The surface that this nanobody covers has a nonpolar centre, where a phenylalanine, a proline and an isoleucine sit in loops, and is bordered by helices bearing both acidic and basic side chains. It belongs to an ABC transporter ATP-binding protein, and the sequence here may be just one domain of it. All structures are computed, and so is every verdict on whether a mutation strengthens, weakens or maintains binding.

Target sequence: MGIGGRYLDEKEVYEVCNLVDGFIAERLAESIIHKVSYDMLEAHYGILPISRTGFYRRRRTVQKILHQRMIRVESKK

Starting nanobody: QVQLQESGGGLVQAGDSLRLSCTTSGSTYRINTMGWFRQAPGEEREFGASIVLPSLTDYADSVKGRFTISRDNAKNTVYLQMNSLKAEDTAVYYCAAVALDPEDPLNKSIYWGQGTQVTVSS

Residues are numbered sequentially along each chain, without an antibody numbering scheme. At the start, the binder's CDR1 lies by target L19, G22 and F23, its CDR2 reaches target S51 and R58, and its CDR3 spans target residues from K11 to E26. Each mutant is made from and compared with the current lead, initially this starting design.

## Mutant 1: position 105

What does P to L at position 105, in CDR3, do to binding?

Result: Computed binding goes up, and this mutant becomes the current lead. Like the proline, binder L105 rests against target E15 and L19 and hydrogen bonds through its backbone to target N18. Next door, binder D104 is no longer close to the like-charged target E15. Less repulsion or a better nonpolar fit may account for the gain.

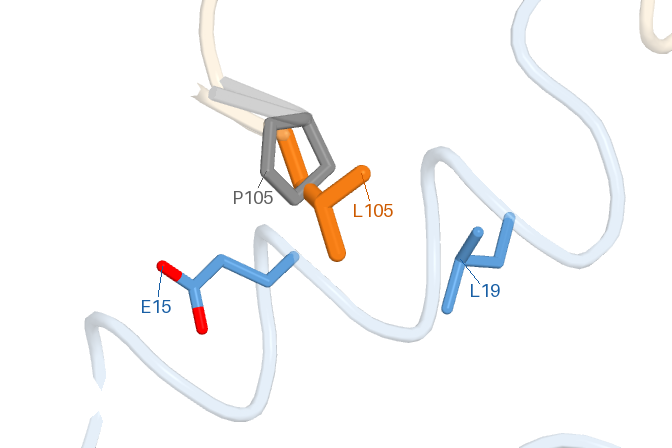
P to L at position 105, with the old side chain in gray, the new one in orange, and target E15 and L19 in blue. Throughout, dashed lines are the polar contacts of just the one model drawn; only those that persist from model to model count as bonds in the text.

## Mutant 2: positions 57 and 96

How does the binder respond to T to Q at position 57 in CDR2, together with A to I at position 96 in CDR3?

Result: The pair is predicted to be harmless but no help, and is not kept. The backbone hydrogen bond from binder position 57 moves from target R58 to R57, while binder I96 meets target F23 as the alanine does. New contacts elsewhere, including binder T33 with target D21, bring no net benefit.

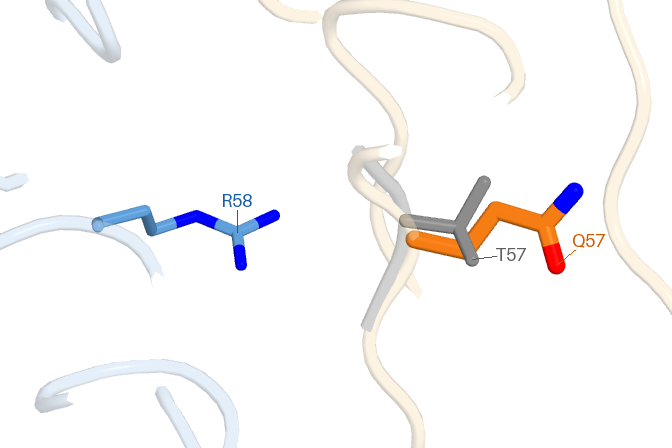
T to Q at position 57, shown with target R58.

## Mutant 3: position 98

What follows from V to L at position 98, in CDR3?

Result: Computed binding goes down, so the valine stays. Both side chains lie against target G22 and F23, but binder T33 trades its hydrogen bond to the target G22 backbone for one to target D21. The longer leucine may be nudging a closely fitted region out of place.

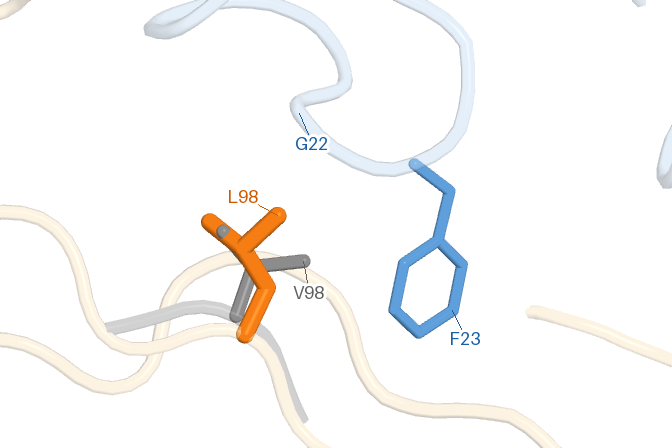
V to L at position 98, beside target G22 and F23.

## Mutant 4: position 56

How does L to P at position 56, in CDR2, fare?

Result: It is predicted to be harmful and is dropped. In the current lead, binder L56 leans on target R57 and R58. Proline still leans on the first but meets the second through a backbone hydrogen bond, and farther away binder I110 loses target F23. Despite new contacts from binder N32 and S55, the short, rigid ring seems to suit this loop less well.

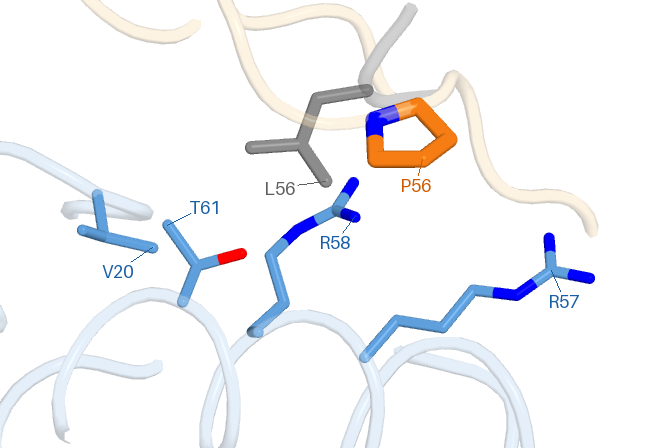
L to P at position 56, with target V20, R57, R58 and T61.

## Mutant 5: position 98

What is the effect of V to H at position 98, in CDR3?

Result: Computed binding falls sharply, and the current lead stands. Histidine retains the contacts with target G22 and F23 and also reaches target N18, while binder K108 loses its hydrogen bond and packing with that asparagine. The bulky, polar ring plausibly crowds a site better suited to a small nonpolar group.

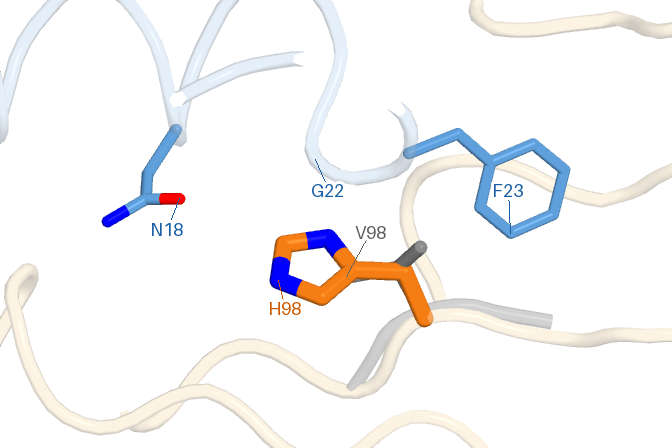
V to H at position 98, near target N18, G22 and F23.

## Mutant 6: position 59

Where does Y to M at position 59, in CDR2, take the design?

Result: This mutation lowers computed binding and is set aside. Tyrosine and methionine both only graze target S51, so the contacts do not explain the loss.

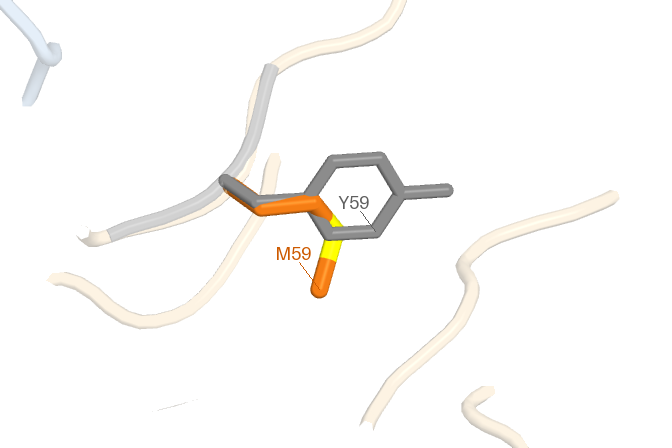
Y to M at position 59, with no target residue near enough to be drawn.

## Mutant 7: position 33

What happens with T to V at position 33, in CDR1?

Result: It is predicted to be very harmful, and threonine is retained. Binder T33 hydrogen bonds to the target G22 backbone and sits against target F23. In the mutant the nanobody shifts, placing its V33 against target Q68 and I71, and binder K108 and I110 lose their packing with target N18 and F23. Valine is about the size of threonine, which suggests that the hydroxyl helps hold the binder in place.

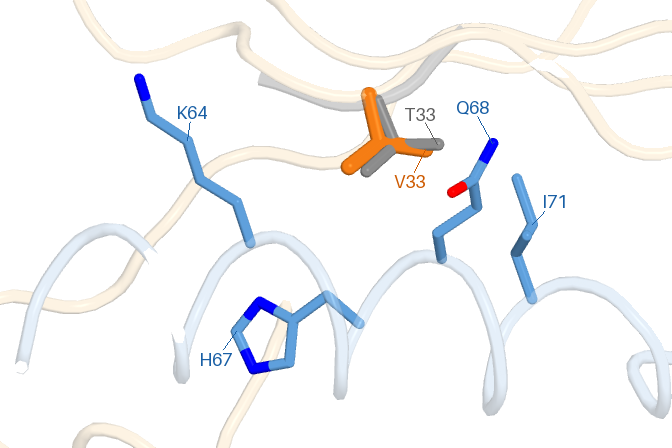
T to V at position 33, with the old binder laid onto the new pose beside target K64, H67, Q68 and I71.

## Mutant 8: positions 57 and 98

What comes of pairing T to S at position 57 in CDR2 with V to H at position 98 in CDR3?

Result: Computed binding drops steeply, and neither mutation is kept. Binder S57 loses the backbone hydrogen bond to target R58 and only brushes target R57 and R58, while binder H98 stays against target G22 and F23. Histidine alone causes a large predicted loss in mutant 5, making it the likely cause here.

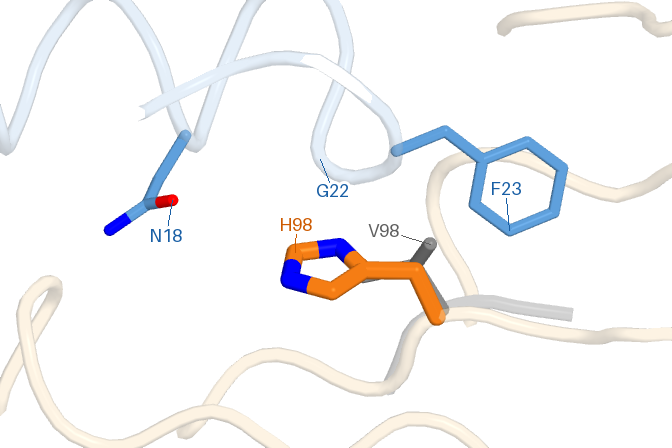
V to H at position 98, shown with target N18, G22 and F23.

## Mutant 9: position 30

How does R to Y at position 30, in CDR1, affect binding?

Result: Computed binding holds steady, and the current lead is unchanged. The arginine makes only glancing contact with target L19, and the tyrosine finds no lasting partner. This side chain appears to contribute little from the edge of the interface.

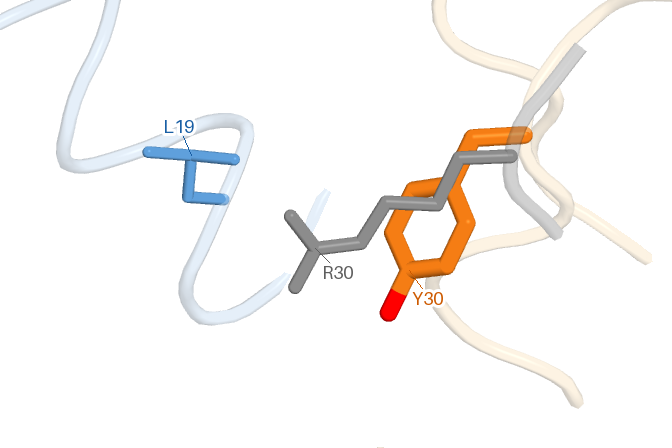
R to Y at position 30, with target L19.

## Mutant 10: position 35

What does G to D at position 35, in CDR1, bring?

Result: The prediction is a large loss of binding, so glycine remains. Binder G35 lies just within reach of target F23, and with aspartate the nanobody cannot be placed reliably on the target. There is probably little room for a side chain here, and burying a charge beside a nonpolar ring is generally costly.

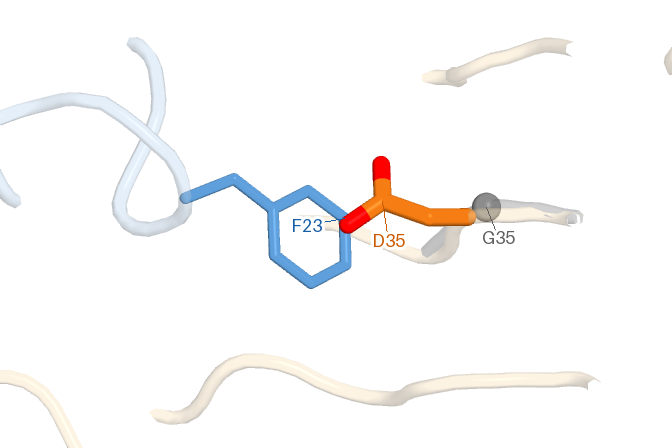
G to D at position 35 near target F23, with the mutant laid onto the earlier design's pose.

## Mutant 11: positions 97 and 106

How do two CDR3 mutations, A to I at position 97 and L to Y at position 106, play out?

Result: Together they are predicted to be neutral and are not carried forward. Binder position 97 hardly meets target F23 either way. Binder Y106 keeps target K11 and Y14, gives up target E15 and adds a backbone hydrogen bond to target N18. Binder D104 gains a salt bridge to target K11 but approaches target E15 again, and binder I110 loses target F23. These gains and losses may cancel.

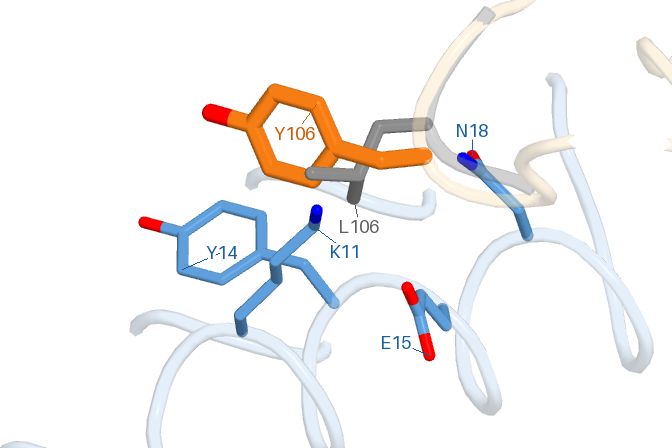
L to Y at position 106, among target K11, Y14, E15 and N18.

## Mutant 12: positions 56 and 106

What happens when L to D at position 56 in CDR2 accompanies L to I at position 106 in CDR3?

Result: The combination is predicted to be helpful and becomes the current lead, with binder L105 still in place. Binder D56 preserves the packing against target R57 and R58, adding salt bridges to both and a backbone hydrogen bond to the latter. Binder I106 keeps target Y14 and E15, leaves target K11 and gains a backbone hydrogen bond to target N18, although binder D104 again sits near target E15. Matching an acid to the arginines is an appealing explanation, but neither mutation is tested alone.

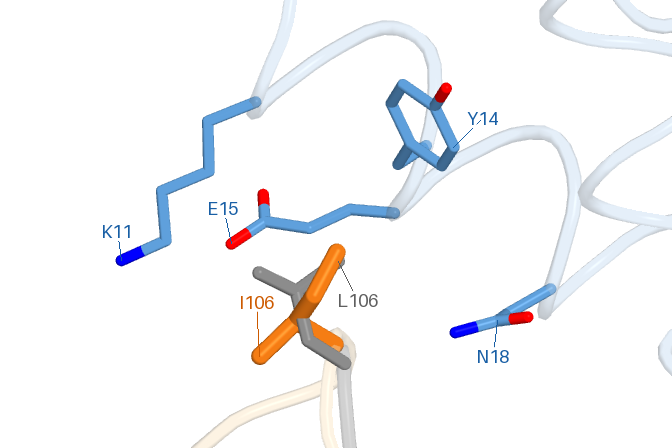
L to I at position 106, among target K11, Y14, E15 and N18.

## Mutant 13: positions 58 and 100

What is the outcome of D to Y at position 58 in CDR2, plus L to Y at position 100 in CDR3?

Result: Computed binding goes far down, and both are discarded. In the current lead, binder D58 hydrogen bonds to the side chain and backbone of target S51, and binder L100 lies against target N18 and L19. The mutant has no dependable placement on the target. Lost hydrogen bonds or the bulk of either ring could be responsible.

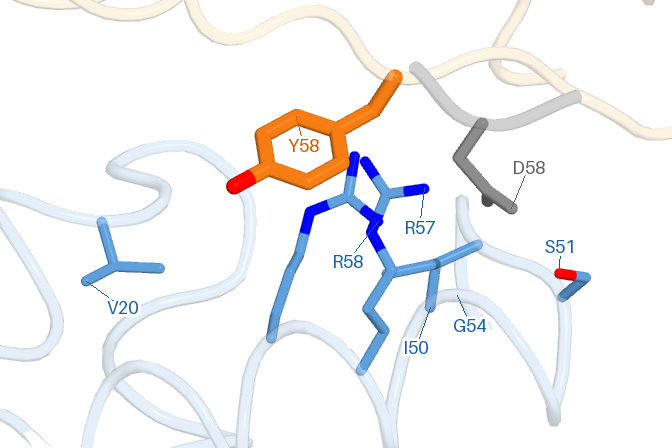
D to Y at position 58, laid onto the earlier design's pose, with target V20, I50, S51, G54, R57 and R58.

## Mutant 14: positions 59 and 100

How does the design fare with Y to F at position 59 in CDR2 and L to Q at position 100 in CDR3?

Result: This pair is predicted to be harmful, leaving the current lead in place. Binder position 59 still only skims target S51. Binder Q100 loses target L19 and scarcely reaches target N18, and binder L105 also comes away from target L19. Poorer nonpolar cover of that leucine may be the cost, though the mutation at position 59 could contribute.

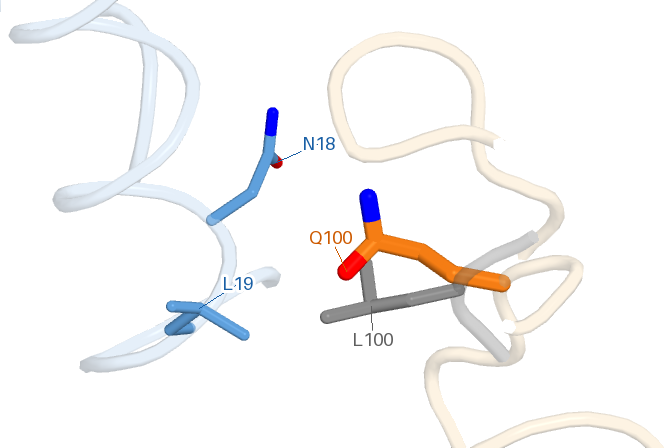
L to Q at position 100, beside target N18 and L19.

## Mutant 15: position 100

What does L to M at position 100, in CDR3, do?

Result: Computed binding stays about level, and leucine is kept. Methionine covers the same target residues, N18 and L19, although binder I106 loses its backbone hydrogen bond to target N18. A nonpolar side chain of similar size seems an adequate substitute.

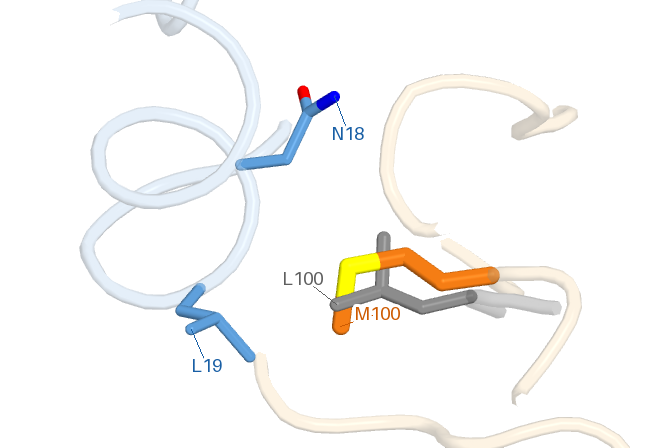
L to M at position 100, beside target N18 and L19.

## Mutant 16: positions 56 and 96

What follows from D to N at position 56 in CDR2, combined with A to P at position 96 in CDR3?

Result: Predicted binding suffers badly, and the mutant is dropped. Binder N56 keeps the backbone hydrogen bond to target R58 but loses the salt bridges and packing with both arginines. Binder S50 and V52 also lose target R58, while binder P96 still touches target F23. The missing charge may matter, but proline could also distort the base of CDR3, and the two effects cannot be separated.

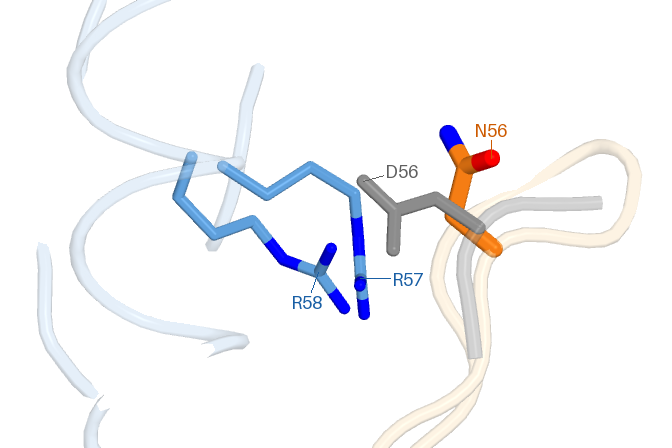
D to N at position 56, with target R57 and R58.

## What the predictions favor

The best design overall is mutant 12, which carries L to D at position 56, P to L at position 105 and L to I at position 106. It is predicted to bind better than the start, and its interface is modelled with confidence.

Final sequence: QVQLQESGGGLVQAGDSLRLSCTTSGSTYRINTMGWFRQAPGEEREFGASIVLPSDTDYADSVKGRFTISRDNAKNTVYLQMNSLKAEDTAVYYCAAVALDPEDLINKSIYWGQGTQVTVSS

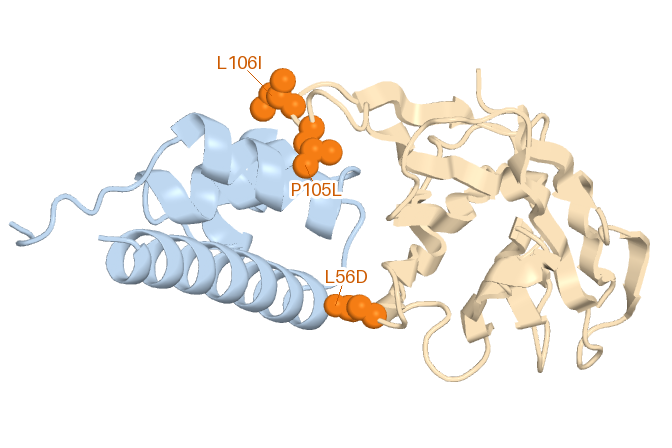
The whole final complex, with the target in pale blue, the binder in pale orange and the side chains that differ from the start as orange spheres.

At the centre, the predictions favor a close, largely nonpolar fit around target F23, supplied by binder T33, F37, A96, V98 and I110, with the framework's F37 and F47 covering target P49. They favor keeping threonine's hydroxyl at binder position 33, glycine at 35 and a compact valine at 98.

On the basic flank, the favored arrangement has an acid at binder position 56 facing target R57 and R58, with binder D58 hydrogen bonding to target S51, though the evidence for both comes from paired mutations. Along the other flank, it has nonpolar side chains near target Y14 and L19: leucine or methionine at binder position 100, leucine at 105 and a residue such as isoleucine at 106. Binder K108 adds a hydrogen bond to target N18 and a salt bridge to target E26.

The predictions argue against extra bulk at binder position 98, an acid at 35, valine at 33, proline at 56 and, less certainly, a polar or aromatic residue at 100. They also favor leaving binder Y59 alone, even though it makes little contact with the target.